A tyrosine at the start of a helix was the landmark of this site on an ExbD/TolR family protein from Burkholderiales. The starting nanobody gathered CDR1 and CDR2 around its ring, while CDR3 lay against the helix and paired with a nearby strand.

Target sequence: PKANGAPTQTPKQPLRLGLDAEGTLYLGDERITAEELATRAAAAAKTDPTTEVQLRADVKVPYGRVAELIGQLQAAGLSRIGFITSTAAPSR

Starting nanobody: EVQLVESGGGLVQPGGSLRLSCAASGVTFRNTIMGWFRQAPGKGREFVATHDIILGITRTNYADSVKGRFTISRDNAGNSVYLQMNSLRAEDTAVYYCLFLEINLGSPNGVKMYWGQGTQVTVSS

Folding the sequences together gives this model.
């Protein structure tokens, strides 16, 4: 049987969101849709509303898209948002 | 705290032009996204255009419905943004809101979002 009641000592991790130059959205290394993000953000806020979001956007991304995304995250209940951008071209 | 002052709205005939201005004060971070959203009667707030300065790199972005007709620009000091609206159509009628995102890159809670009070644009056929 599974040890369902035993806590696992796992450090809390921020939600690592990525938005590449093509506008493709990632959670960690996983490609996701905007619908999946809404579901995941709402679930994270329900579990822990202090969950940090680290939004990493390629410097070439349309930043109107970033503004929309930040608004969606805040509407889902995630208010601890950091923004990270990179000028380096990743291998992707 | 950032304060936004919008101006330049008004009544114009179809095919006409208007220039909107938005001046920001109280800006403390160099990384910013400024732009315009609009809200037509009975509709939600819609993205129009942004002008971004992130890590010294400038970008502009436009909604498909305004590409080729609207131009966003920003003064060299970076605290005022302008929207030149040409070839205006009845469907451009809306309250236009200035948006300002102030960003402290890499910091938790480093994103602050501000909205202006809105300026009315009416395109009357």
């Amino acid at each position: 049987p599974k040890a369902n009641g035993a806590p696992t000592q796992t450090p809390k991790q921020p939600l690592r969101l990525g938005l590449d130059a093509e506008g493709t959205l990632y959670l960690g290394d996983e490609r996701i849709t905007a619908e999946e993000l809404a579901t995941r953000a709402a679930a994270a806020a329900k579990t822990d509303p202090t969950t940090e979001v680290q939004l990493r956007a390629d410097v070439k991304v349309p930043y109107g898209r970033v503004a929309e995304l930040i608004g969606q995250l805040q509407a889902a209940g995630l208010s601890r948002i950091g923004f990270i951008t990179s000028t380096a071209a990743p291998s992707r | 705290e950032v304060q936004l002052v919008e101006s330049g709205g008004g009544l114009v005939q179809p095919g006409g032009s208007l220039r909107l201005s938005c001046a920001a004060s109280g800006v403390t971070f160099r990384n910013t996204i400024m732009g315009w959203f609009r809200q037509a009667p009975g509709k939600g707030r819609e993205f129009v255009a942004t002008h971004d300065i992130i890590l010294g790199i400038t970008r502009t972005n436009y909604a498909d419905s305004v590409k080729g007709r609207f131009t966003i620009s920003r003064d060299n000091a970076g605290n005022s943004v302008y929207l030149q609206m040409n070839s205006l159509r009845a469907e451009d009628t809306a309250v236009y809101y200035c948006l300002f995102l102030e960003i402290n890159l890499g910091s938790p809670n480093g994103v602050k979002m501000y909205w202006g009070q809105g300026t009315q644009v009416t395109v009357s056929s």

All structures here were generated by a model, and the effects on binding were predicted from them, with nothing measured. Numbering runs sequentially along each chain and follows no antibody scheme. Each round made replacements in the best nanobody so far, called the reference.

Round 1 made G106L in CDR3, where the glycine shared a backbone hydrogen bond with target F83. Computed binding stayed about level, and the starting design remained the reference. The leucine had no lasting contact with the target, while framework F37 gained one with target A67, which may have offset the lost bond.

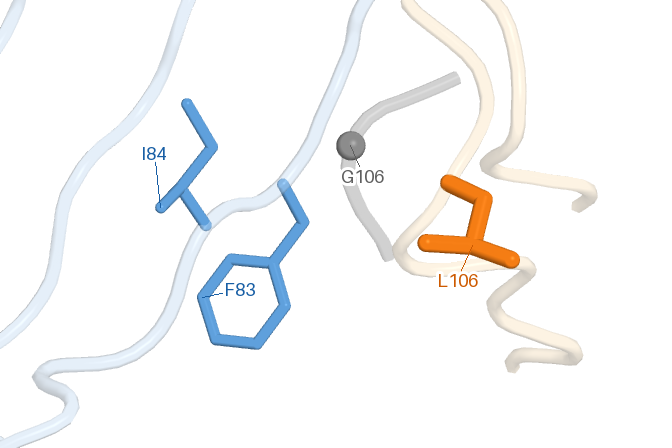
G106L beside target F83 and I84, with the old side chain gray, the new one orange and target residues blue. These views use one predicted model apiece and draw its polar contacts as dashes; the text counts only contacts that most of the models share.

In round 2, P108F replaced a CDR3 proline that rested against target E52. The variant was expected to bind about as well as the reference and was not kept. Phenylalanine reached target Q54 as well as E52, but these polar neighbors probably offered an aromatic ring little reward.

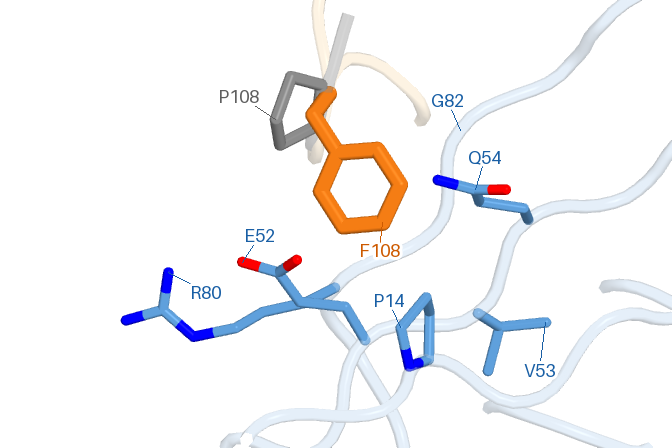
P108F with target E52, V53, Q54 and R80.

Round 3 tried D52Y at a CDR2 aspartate lying against target Y63. There was no real change in computed binding, so the aspartate stayed. The new tyrosine kept the contact and added a hydrogen bond to the backbone of target Y63, which brought no evident benefit.

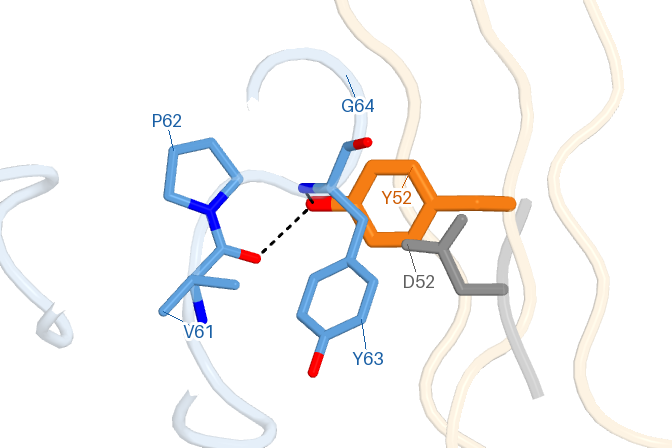
D52Y near target V61, P62, Y63 and G64.

Round 4 combined I53T+E102N+N109D. Of the old residues, only N109 in CDR3 had a steady partner, target R80. Computed binding went up, and this design became the reference. D109 formed a salt bridge with target R80, and binder R59 gained contact with target Y63, while T53 and N102 stayed off the target. Placing a negative charge beside the arginine was the likeliest explanation, although none of the three replacements was tested alone.

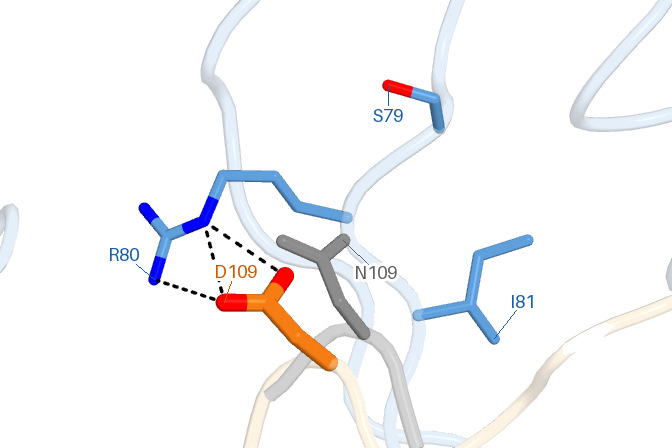
N109D with target S79, R80 and I81.

R59Y+L105M+G106V followed in round 5. Binder R59 had hydrogen-bonded to the backbone of target V59 and V61 and leaned on target Y63. In CDR3, L105 had covered target F83 and T85, and G106 had grazed that same phenylalanine. The variant was expected to be a much weaker binder and was dropped. It could not be placed reliably on the target, so its contacts were unknown. Loss of the arginine's bonds or strain from a branched valine in the loop could have contributed.

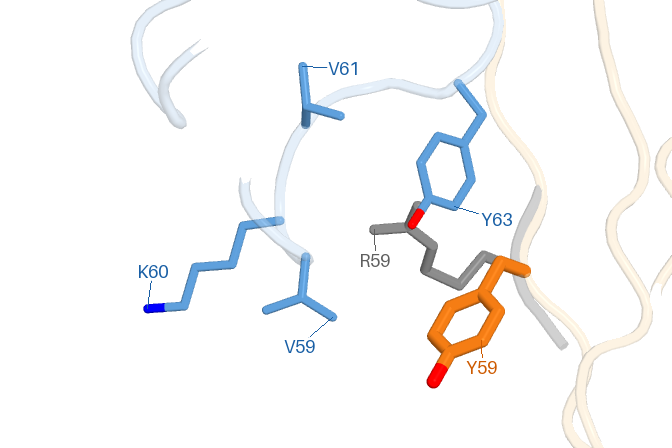
R59Y laid onto the earlier design's pose, beside target V59, K60, V61 and Y63.

Round 6 introduced D52N+R59L+L101F. D52 and R59 both touched target Y63, with the arginine also bonding to the target's backbone, and L101 in CDR3 sat against A67 and I70 of the target helix. Computed binding went down, and the reference stood. N52 still met target Y63, but L59 touched only target V59 and F101 only target I70. Leucine has no side-chain hydrogen bond donors, and phenylalanine may have fitted the helix poorly, so either could have been costly.

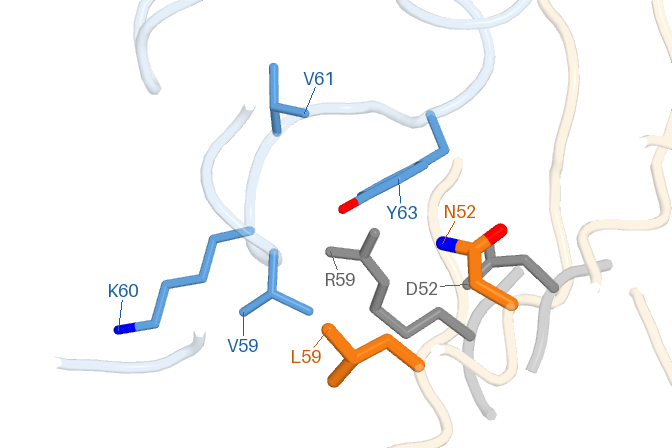
R59L+D52N with target V59, K60, V61 and Y63.

In round 7, L101Y+D109Y+M113N changed the salt-bridge partner of target R80 along with L101 and M113, which both lay over target A67 and I70. Computed binding fell steeply, and the set was discarded. No dependable model of the complex emerged. Plausibly, polar groups suited the hydrophobic helix face badly, and the loss of the negative charge added to the damage.

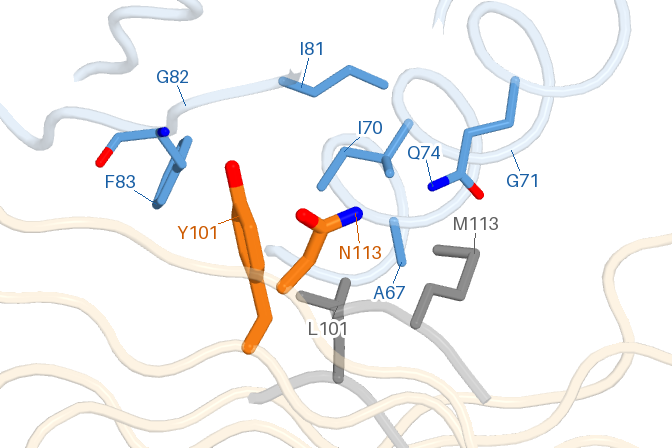
L101Y+M113N with target A67, I70, G71 and Q74.

Round 8 tested L99V+S107Y+M113I, all in CDR3. L99 had only brushed target A67, and S107 target G82 and F83, whereas M113 was seated on target A67 and I70. A far weaker binder was expected, and nothing was carried forward. With the binding geometry uncertain, the cause stayed open. Isoleucine branches close to the backbone and may not have followed the helix as flexible methionine did, or the tyrosine may have crowded the strand.

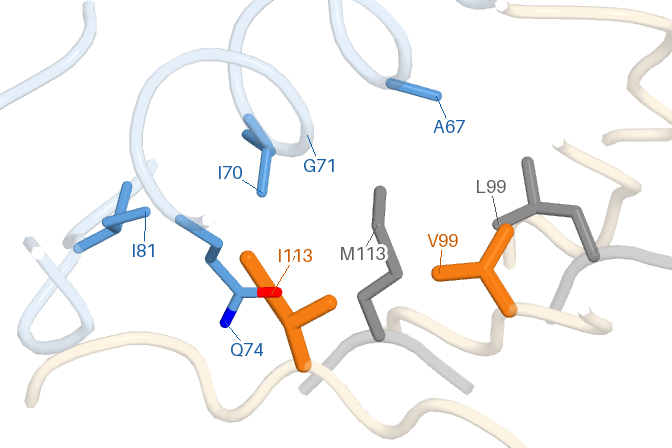
M113I+L99V near target A67, I70, G71 and Q74.

Round 9 brought L55F+L101M+S107G. L55 in CDR2 had no regular target partner, L101 contacted target A67 and I70, and S107 skimmed the target strand. The variant was expected to be a weaker binder, leaving the reference in place. Its position on the target was too doubtful to read contacts from. Methionine and glycine both add flexibility, which might have made CDR3 harder to hold in its bound shape.

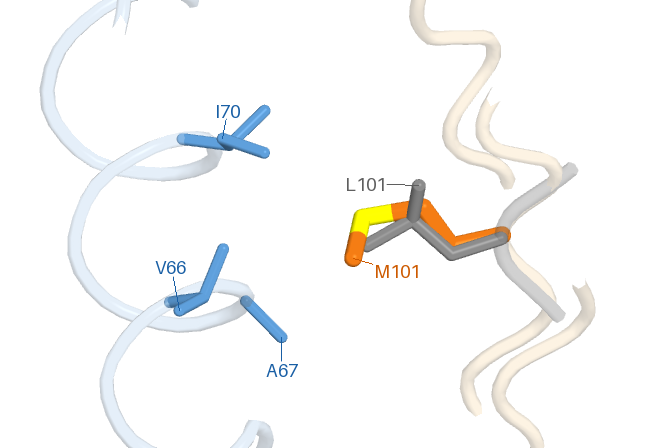
L101M beside target V66, A67 and I70.

The replacements of round 10, I33P+D52I+I103A, spanned all three CDRs. I33 and D52 had flanked target Y63, and I103 had pressed against target F83. Computed binding dropped sharply, and the variant was set aside without a trustworthy bound structure. Proline could have distorted the backbone at the end of CDR1, while alanine would have offered the target phenylalanine much less surface.

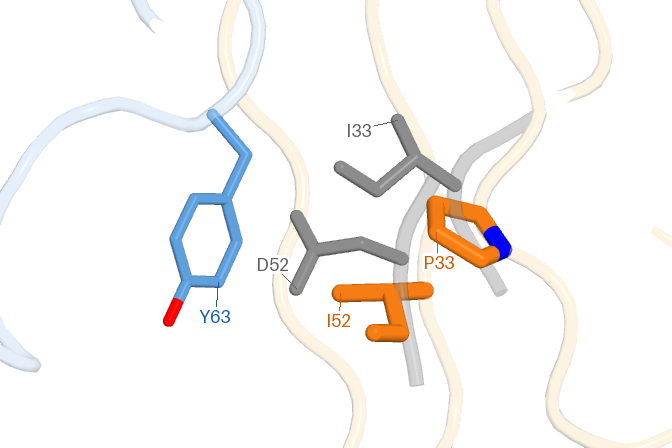
I33P+D52I laid onto the earlier design's pose, with target Y63.

Round 11 made F29L+T32N+D52A. The CDR1 residues F29 and T32 had no steady hold on the target, and D52 touched target Y63. This design was expected to be a stronger binder and took over as the reference. A52 kept the contact, framework N61 gained a hydrogen bond to the backbone of target Y63, and L29 and N32 remained out of contact. A small, uncharged residue may have let the ring settle better, but the CDR1 changes could also have helped by reshaping their loop.

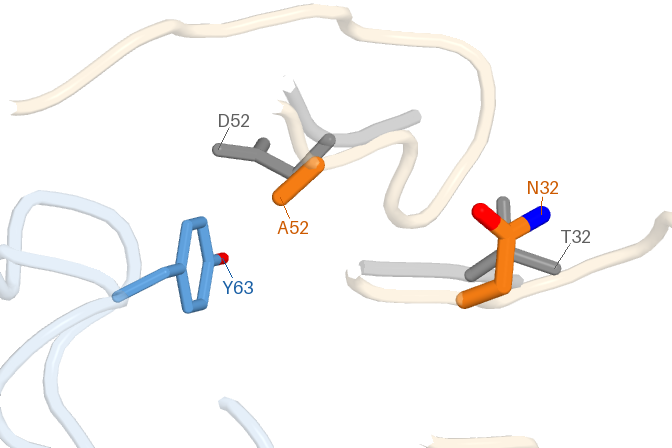
D52A+T32N with target Y63.

In round 12, I54L altered another CDR2 neighbor of target Y63. Computed binding went down, so isoleucine was retained. Leucine touched the same tyrosine, and the contacts did not explain the loss. Because the two side chains differ only in branching, the result suggested that exact shape mattered here.

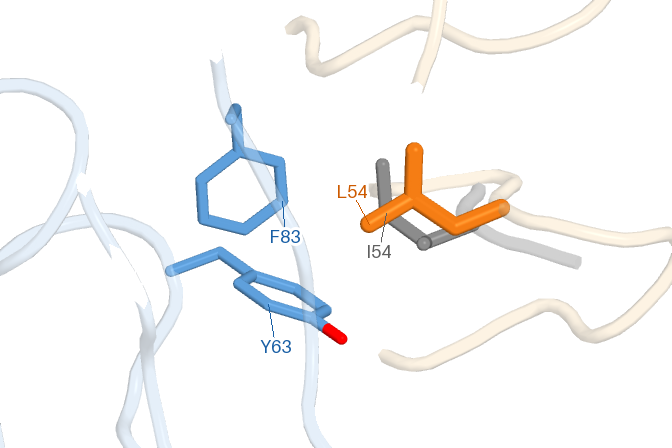
I54L with target Y63 and F83.

Round 13 combined R59S+L101I+L105S. By then binder R59 was hydrogen-bonded to target Y63 and to the backbone of target V59, K60 and V61. L101 lay on target A67 and I70, and L105 on target F83. Computed binding hardly moved, and the reference was unchanged. The serines made only glancing contacts, I101 preserved the helix contacts, and binder L55 picked up target V59. That gain may have compensated, or the arginine's network may have been worth less than it looked.

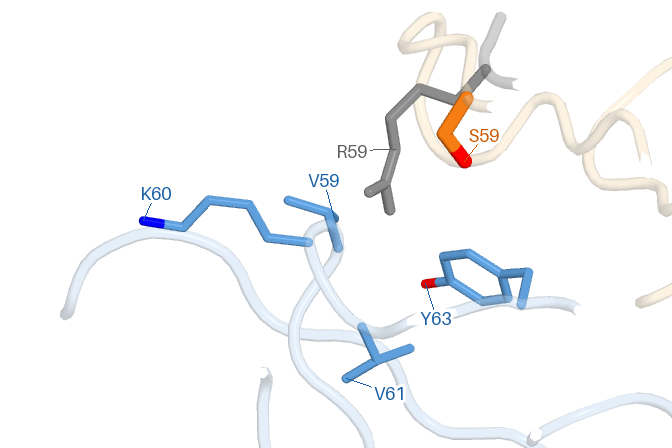
R59S near target V59, K60, V61 and Y63.

Round 14 tried I103M where isoleucine met target F83. Neither a stronger nor a weaker binder was expected, and the replacement was not adopted. Methionine held that contact and extended to target I70, but the cost of ordering a more flexible chain perhaps canceled the extra reach.

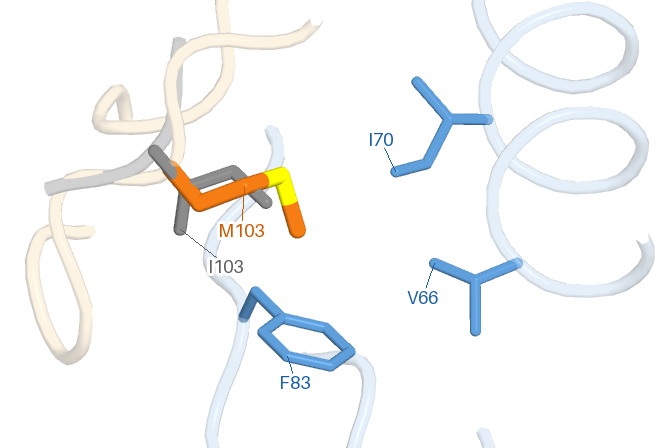
I103M with target V66, I70 and F83.

I33N, in round 15, replaced the CDR1 isoleucine that bordered target Y63. Computed binding went down by a wide margin, and I33 stayed. No reliable arrangement of the complex was found. Asparagine is similar in size but polar, so the tyrosine probably needed a nonpolar surface here. This also made I33P a credible contributor to the loss in round 10.

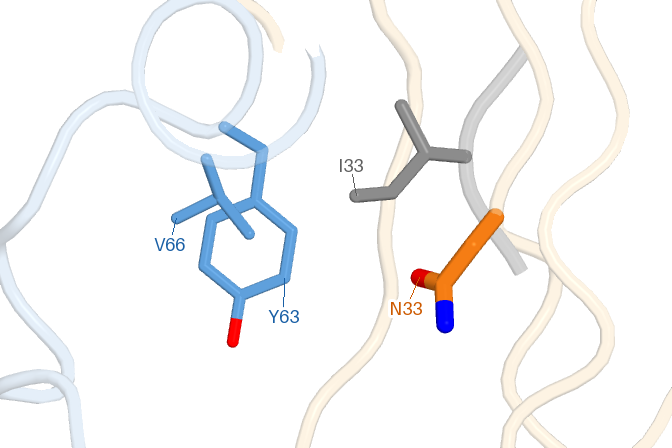
I33N beside target Y63 and V66.

Round 16 made T58A at a CDR2 position with no persistent target contact. The result was expected to be a stronger binder and became the reference. Alanine did not engage the target either, so the contacts gave no explanation. An indirect effect on the shape of CDR2 was possible.

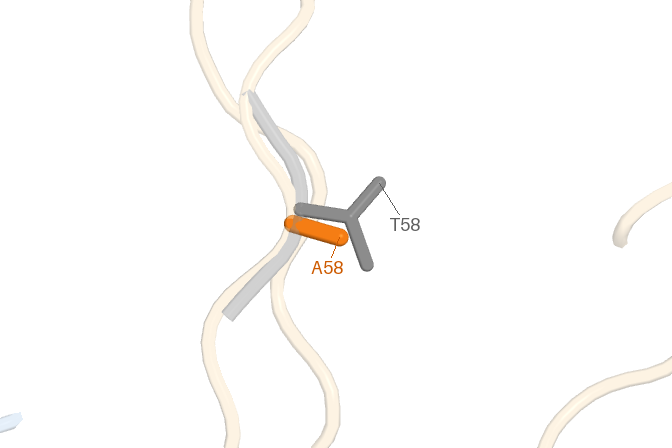
T58A, with no target residue close enough to be drawn.

Round 17 tested L101F alone, at the leucine facing target A67 and I70. Computed binding declined, and leucine was kept. The phenylalanine still touched both residues, which pointed to a poorer fit of the bulky ring against the helix. That reading agreed with the earlier combinations, in which isoleucine was tolerated, while phenylalanine, tyrosine and the longer methionine all accompanied losses.

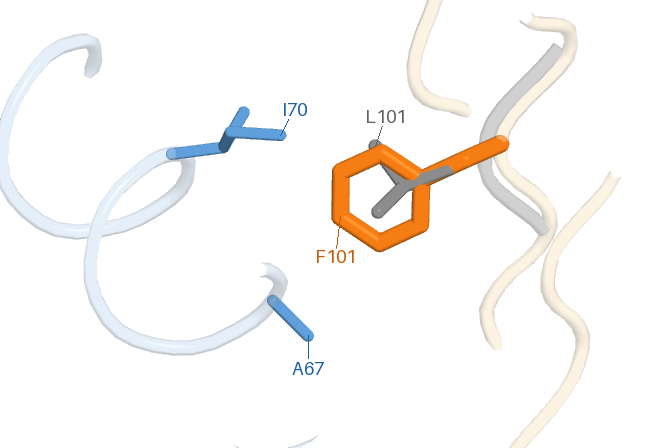
L101F with target A67 and I70.

The best design overall was the reference from round 16, carrying F29L+T32N+D52A+I53T+T58A+E102N+N109D. It was expected to be a far stronger binder than the starting nanobody, although its interface was predicted with only moderate confidence.

Final nanobody: EVQLVESGGGLVQPGGSLRLSCAASGVTLRNNIMGWFRQAPGKGREFVATHATILGIARTNYADSVKGRFTISRDNAGNSVYLQMNSLRAEDTAVYYCLFLNINLGSPDGVKMYWGQGTQVTVSS

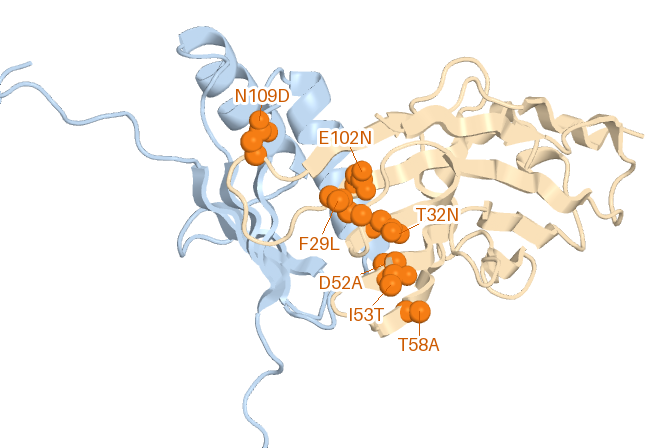
The whole final complex, with the target pale blue, the binder pale orange and side chains that differ from the start as orange spheres.

The predictions favored a close-fitting, nonpolar surround for target Y63, built from binder I33, A52 and I54. Both isoleucines were sensitive to the single replacements tried, whereas position 52 also tolerated tyrosine. Nearby, binder T50 and N61 hydrogen-bonded to the backbone of target G64 and Y63, respectively. Along the target helix, the preferred design used framework F37 and F47, a medium aliphatic residue at 101 and methionine at 113. At the target strand, it paired the backbone of G106, G110 and V111 with target F83 and I81, put a hydrophobic side chain at 103 against target F83, and set an aspartate at 109 opposite target R80. Support for A52, D109 and M113 came only from combined replacements, while T58A showed that positions outside the interface were also worth exploring.

The predictions argued against a polar residue at binder position 33, altered branching at 54 and an aromatic ring at 101. Larger side chains that merely added contacts at 52, 103 or 108 left computed binding about where it was.